Student: My starting design is a 67-residue minibinder against an anti-sigma factor antagonist from Leptospira.

The target is: MARTEFEGLFIETRRLPVKEKEVLVVTMNGKVTNSNAFEISRKINFVFDEGVYEIILDLSALEYINSVGVATLLTLIKTVDQHNGKIVIGGLNHFLENVIRLMELPKKVAIYHTMDEAKTAF

The binder is: SRRKRARLARRLGNASDATVTFWLDNHKGMVRRIRRNAAAIRRAGGREHPGQEGFVDDADYQHDLLV

This is the structural model for those sequences.
């Protein structure tokens, strides 16, 4: 498990065995705001330190995200794609669902309401 | 502008020009989609969710700062 602290947010990773694969669960807890968004963007690649590109992005504890934060999530998606991996979103709240509709995420990024549902993508 | 790109590169940890371009292209495209979708909701006579209004205003602010 790896964890990085920011002002008002922490991001942590854990490995999760799904069938015969190791999946990386990336959890964001708190808020992505103007005060922390660029530091997060600079440091976010730590999630790839273990070389796992099968990822569930758990946003259920993410209270707010600004447009810079969403752009950072798009860079994660691009990196996973560049390594021929798979990334899905495994939890949202009502606020984030509405924000994501405004964003029009890439079609290949599947969105699930729960972690149990997200595991079925692997 | 070159000054804004240089500032963004420093904020991203002295990122390369290619990295800055990729980041800006993703952000600009996203802001454009946000504006379009919010306008479509308003044209249909719908009410935006409160979180959407704040998010749209923030996206405009961030776009103006970055470009």
């Amino acid at each position: 498990m790896a964890r990085t602290e920011f002002e008002g947010l922490f991001i942590e990773t854990r490995r999760l065995p799904v069938k015969e694969k190791e999946v990386l669960v990336v959890t964001m807890n708190g808020k992505v705001t103007n005060s922390n968004a660029f530091e997060i963007s600079r440091k976010i690649n730590f999630v790839f330190d273990e070389g796992v590109y099968e990822i569930i992005l758990d946003l259920s504890a993410l209270e707010y995200i600004n447009s810079v934060g969403v752009a950072t999530l798009l860079t994660l998606i691009k990196t996973v794609d560049q390594h021929n991996g798979k990334i899905v979103i495994g939890g949202l709240n009502h606020f984030l669902e509405n924000v994501i509709r405004l964003m029009e995420l890439p079609k290949k990024v599947a969105i699930y309401h729960t972690m149990d549902e997200a595991k079925t993508a692997f | 502008s070159r000054r804004k790109r240089a500032r963004l590169a420093r904020r991203l940890g002295n990122a390369s020009d290619a990295t800055v371009t990729f980041w800006l292209d993703n952000h600009k495209g996203m802001v454009r989609r946000i504006r379009r979708n919010a306008a479509a909701i308003r044209r249909a006579g719908g009410r935006e969710h409160p979180g959407q209004e704040g998010f749209v205003d923030d996206a405009d602010y961030q776009h103006d700062l970055l470009v």

How does it sit?

Tutor: Every structure and outcome here is a prediction, not a measurement. The binder's first helix rests on target Phe38. Its second stretches from target Thr75 and Lys78, past Ser67, to Leu102, Met103 and Glu104. Its third sets Phe55 against target Val70 and Val99. We compare each mutant with the incumbent, the best design so far.

Student: So if I introduce H27F into the binder, does binding go down?

Tutor: No, predicted binding rises sharply, making this the incumbent. In helix 2, His27 hydrogen-bonds to target Ser67. Phe27 gives up that bond but lies against both Ser67 and Ala71, suggesting that this patch prefers a nonpolar ring. Binder Trp23 also gains a hydrogen bond to target Thr72.

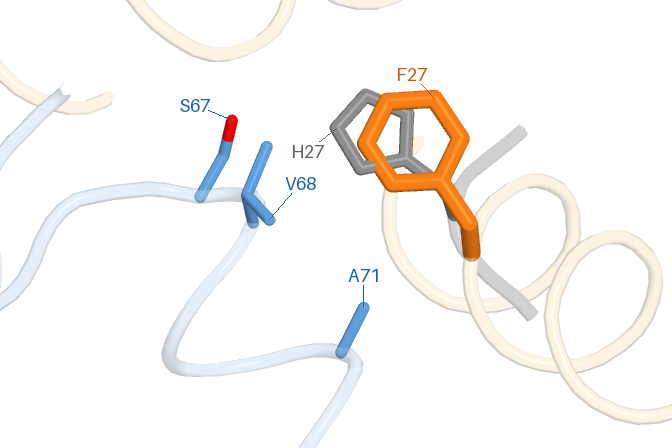
H27F beside target Ser67, Val68 and Ala71, with the old side chain gray, the new one orange and target residues blue. Throughout, dashed lines are the polar contacts of just the one model drawn; some don't hold up in repeat predictions, and the text doesn't count them.

Student: Would I34Y be considered an affinity-maturing change?

Tutor: No, it severely erodes predicted affinity. Ile34, in helix 2, nestles against target Leu102 and Met103. Tyrosine may be too bulky there, though the mutant has no reliable placement to inspect.

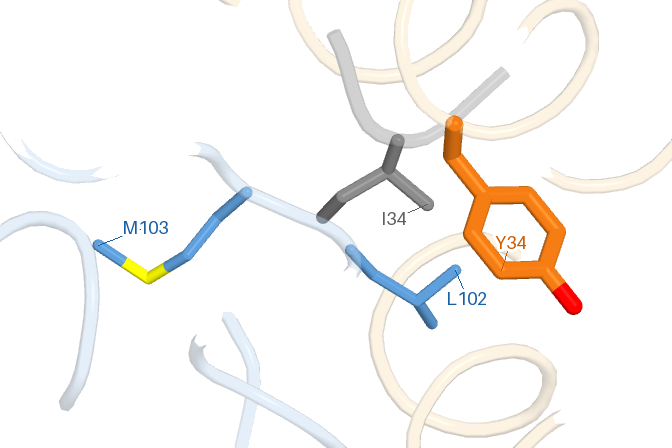
I34Y overlaid on the earlier pose, beside target Leu102 and Met103.

Student: Does N26S retain less affinity than the incumbent?

Tutor: No, it is expected to retain about the same, so Asn26 stays. This helix 2 residue touches target Thr75, which serine only grazes, so that contact seems to matter little.

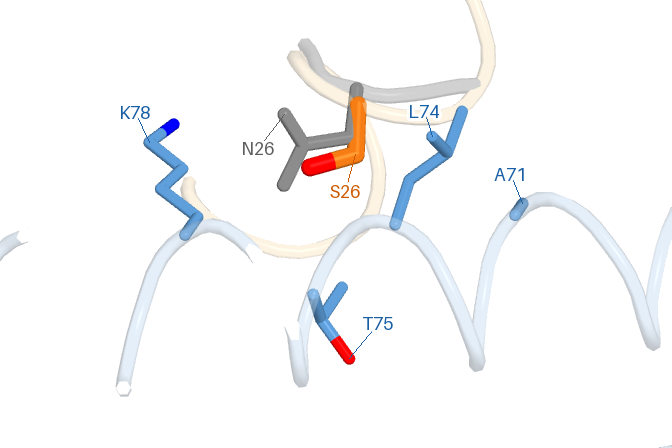
N26S near target Ala71, Leu74, Thr75 and Lys78.

Student: Describe how R36K binds compared with the incumbent.

Tutor: As modelled, it binds much as the incumbent does, and Arg36 stays. Either side chain reaches from helix 2 to form a salt bridge with target Glu104.

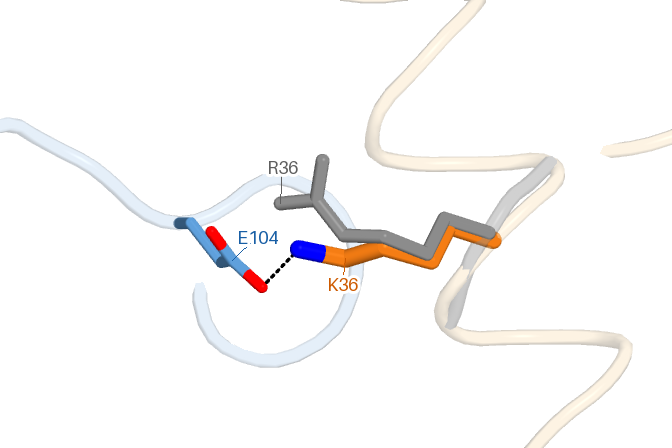
R36K beside target Glu104.

Student: Can D58Q/A59N be regarded as beneficial for engaging the target?

Tutor: No, it is predicted to be highly detrimental. In helix 3, Asp58 hydrogen-bonds to the backbone and side chain of target Ser67, which binder Ala59 just brushes. The mutant cannot be placed with confidence. Lost bonds or crowding could be responsible, but neither substitution can be singled out.

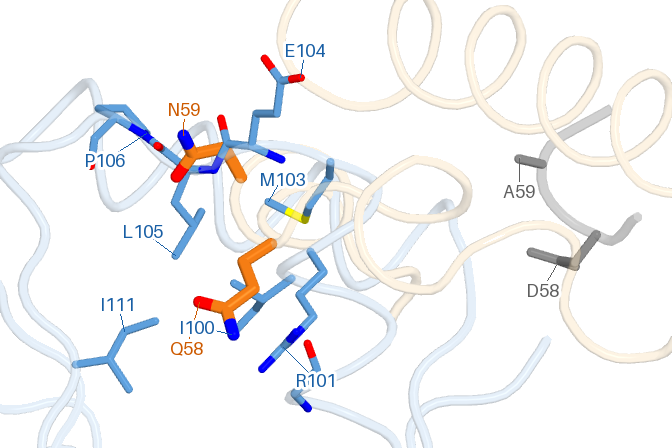
D58Q/A59N overlaid on the earlier pose, with target residues including Arg101, Met103 and Glu104.

Student: If I introduce F27I, does binding go down?

Tutor: Yes, computed binding drops steeply. Unlike Phe27, isoleucine keeps no lasting contact with target Ser67 or Ala71. Being nonpolar is apparently insufficient without the ring's reach.

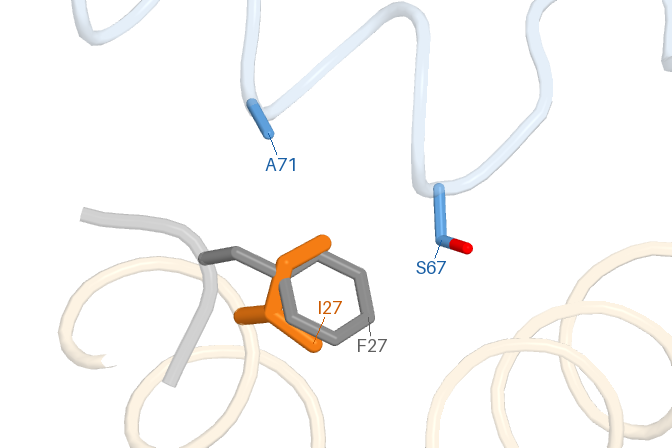
F27I beside target Ser67 and Ala71.

Student: Would F22M/R36L mature affinity?

Tutor: No, it greatly erodes predicted affinity, leaving no dependable pose. Helix 2 loses both the Phe22 ring, which lies on target Thr75, Lys78 and Gln82, and the charge that pairs with target Glu104. Either loss could matter.

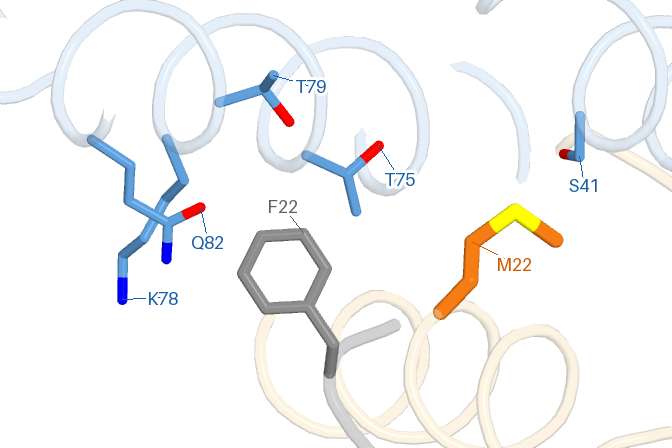
F22M overlaid on the earlier pose, near target Thr75, Lys78 and Gln82.

Student: Does F22Y retain less affinity?

Tutor: No, its modelled affinity is about the same, and Phe22 stays. Tyr22 keeps only target Lys78 of those partners, and binder Trp23 loses its bond to target Thr72. A ring against the lysine's carbon chain may suffice.

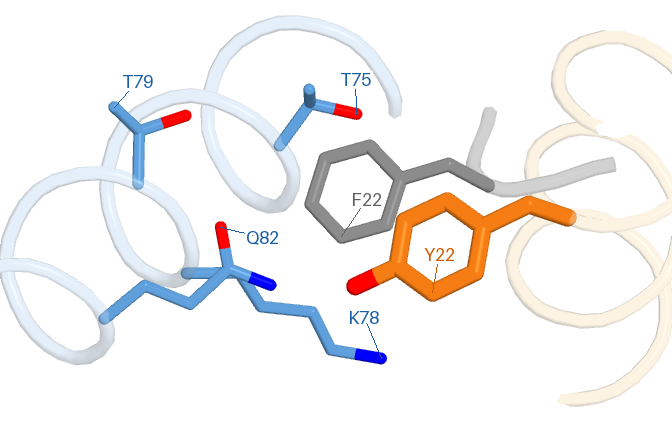
F22Y near target Thr75, Lys78, Thr79 and Gln82.

Student: Describe how A59T binds relative to the incumbent.

Tutor: It is predicted to bind far more weakly. Thr59 finds no stable partner and the binder shifts, losing contacts that include Ile34 against target Leu102. Perhaps a branched side chain fits poorly where alanine skims target Ser67.

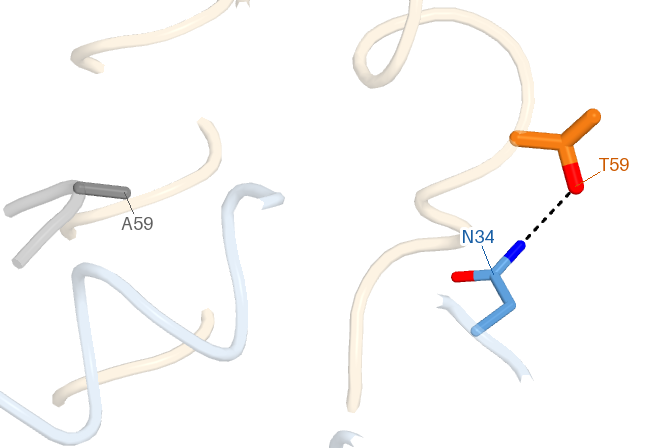
A59T near target Asn34, with the old binder overlaid on the new pose.

Student: Can L8Y/R33V be regarded as beneficial?

Tutor: No, it is very detrimental to computed binding. In helix 1, Tyr8 touches target Phe38 as leucine does. In helix 2, Val33 still meets target Met103 and Glu104 but lacks arginine's hydrogen bond to the Met103 backbone. Binder Trp23 loses contacts too, and the blame cannot be divided between the substitutions.

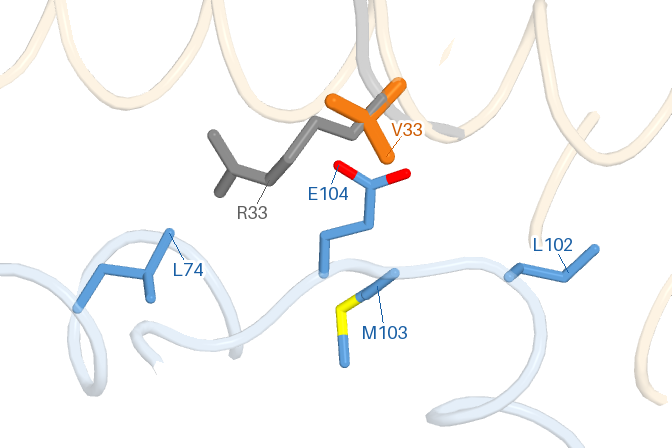
R33V near target Leu102, Met103 and Glu104.

Student: If I introduce W23I/R33W, does binding go down?

Tutor: Yes, predicted binding plunges, and the placement becomes uncertain. From helix 2, Trp23 spans target Phe38, Val68, Ala71 and Thr75 and bonds to Thr72. Isoleucine probably cannot cover that surface, but binder Arg33 is removed as well, so the cause is unresolved.

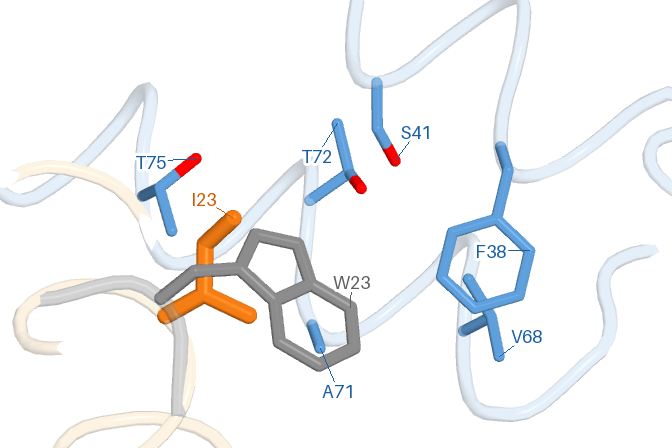
W23I overlaid on the earlier pose, near target Phe38, Val68, Ala71 and Thr72.

Student: Would W23H count as affinity-maturing?

Tutor: No, it erodes modelled affinity badly. His23 merely grazes target Thr75, and binder Phe27 loses target Ala71. The smaller, more polar ring seems unable to fill tryptophan's place.

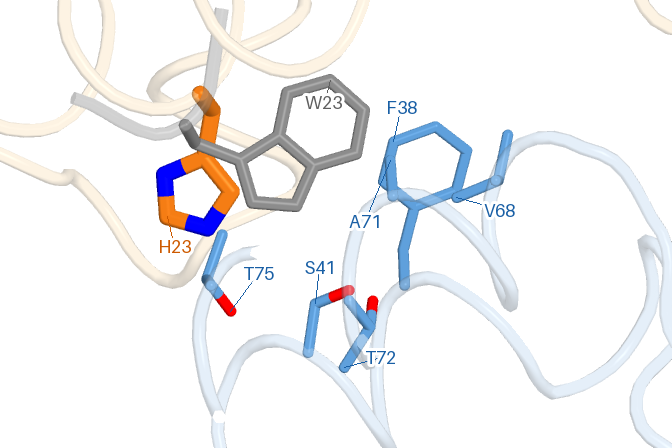
W23H near target Phe38, Val68, Thr72 and Thr75.

Student: Does F22Y/N26Q retain less affinity?

Tutor: No, expected affinity is roughly level, so the incumbent stands. Tyr22 again keeps target Lys78, while Gln26 leaves target Thr75 and scarcely reaches Leu74. Both positions appear to accept conservative changes.

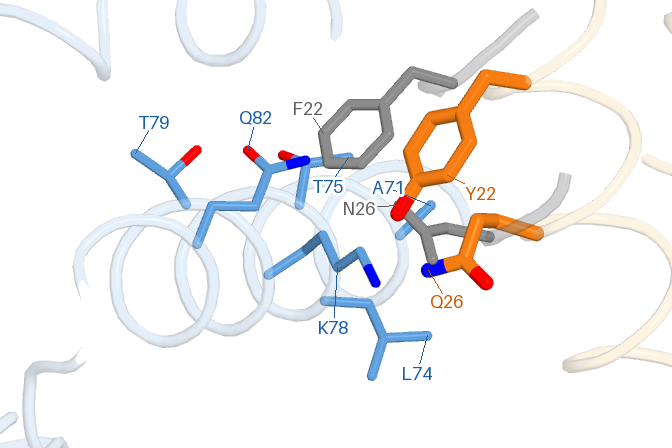
F22Y/N26Q near target Leu74, Thr75, Lys78 and Gln82.

Student: How does W23T bind by comparison?

Tutor: Far more weakly, the prediction says, with no trustworthy pose. Threonine can hydrogen-bond but lacks the broad ring that covers target Val68 and Ala71, which again points to size and shape.

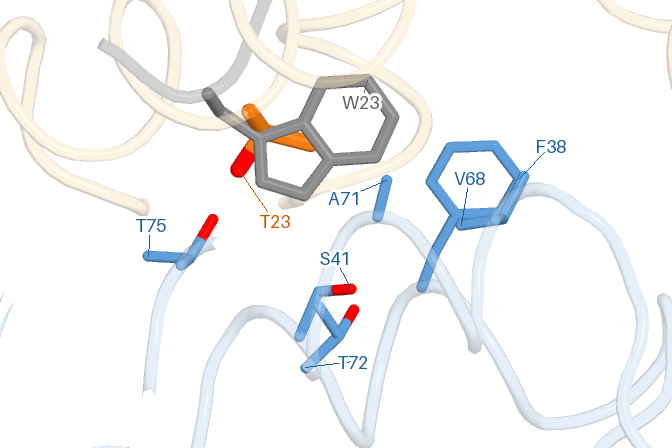
W23T overlaid on the earlier pose, near target Val68, Ala71, Thr72 and Thr75.

Student: Can H49S/Q52V be regarded as beneficial?

Tutor: Yes, it benefits predicted binding and becomes the incumbent. Loop residue His49 and helix 3 residue Gln52 both touch target Asn98, the glutamine bonding to its backbone. Ser49 lets go, while Val52 and binder Phe55 now meet target Phe95. That nonpolar cluster may explain the gain, though neither substitution is tested alone.

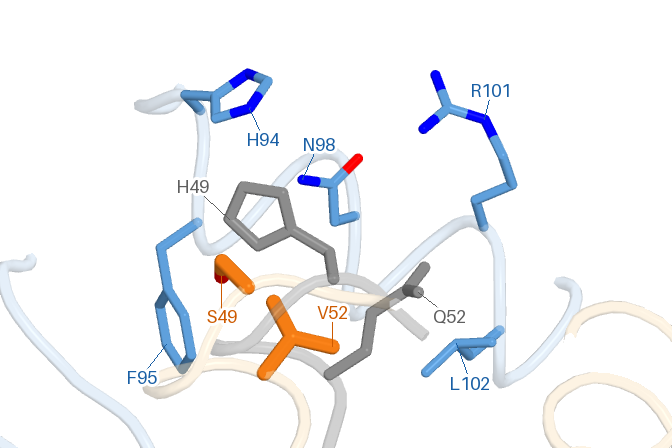
H49S/Q52V near target Phe95, Asn98 and Leu102.

Student: So if I add N26P, does binding go down?

Tutor: No, computed binding goes up, and this becomes the incumbent. Asn26 by now touches target Thr75 and bonds to Lys78; Pro26 rests on target Leu74 instead. Proline often strains helices, but its nonpolar ring may suit that leucine, which serine and glutamine only brush.

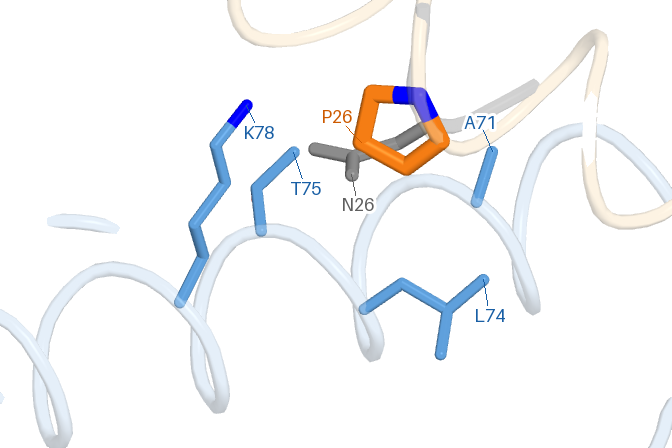
N26P near target Ala71, Leu74, Thr75 and Lys78.

Student: Would L8K be an affinity-maturing change?

Tutor: No, it sharply erodes predicted affinity. Leu8 lies against target Phe38, whereas Lys8 makes no persistent contact. A flexible, charged side chain is probably a poor cover for that ring.

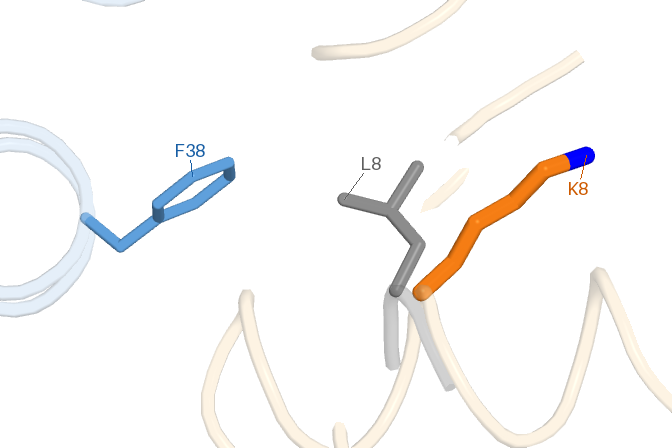
L8K beside target Phe38.

Student: Does L12Y retain less affinity than the incumbent?

Tutor: Yes, it is predicted to retain far less. In helix 1, Leu12 touches target Phe38. Tyr12 keeps that contact and adds target Ser41 and Arg42, so the contacts do not explain the loss.

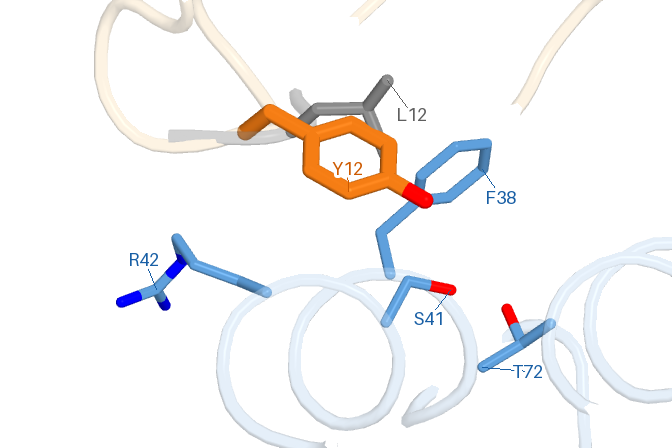
L12Y near target Phe38, Ser41 and Arg42.

Student: Which design is best overall?

Tutor: H27F/H49S/Q52V/N26P, which is predicted to bind far better than the start, with a confidently modelled interface.

Its sequence is: SRRKRARLARRLGNASDATVTFWLDPFKGMVRRIRRNAAAIRRAGGRESPGVEGFVDDADYQHDLLV

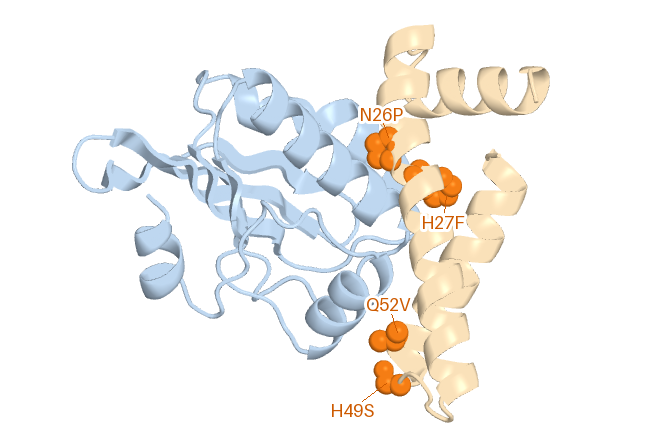
The final complex, target pale blue and binder pale orange, with side chains that differ from the start as orange spheres.

Student: What does this target want from a binder?

Tutor: The predictions favor large rings in helix 2: Trp23 over target Val68, Ala71 and Thr75, Phe27 over target Ser67 and Ala71, and phenylalanine or tyrosine at 22 against target Lys78. They favor modest nonpolar side chains around these: Leu8 and Leu12 on target Phe38, Pro26 on target Leu74, Ile34 on target Leu102 and Met103, and Val52, accompanied by Ser49, on target Phe95.

The best design also keeps its polar links, from Arg33 to the target's Met103 backbone, from Asp58 to target Ser67, and from Arg36, where lysine also serves, to target Glu104. Their individual worth is uncertain, since they are removed only in double mutants. The predictions argue against shrinking binder positions 23 or 27, enlarging Ala59, or placing lysine at 8 or tyrosine at 12 or 34.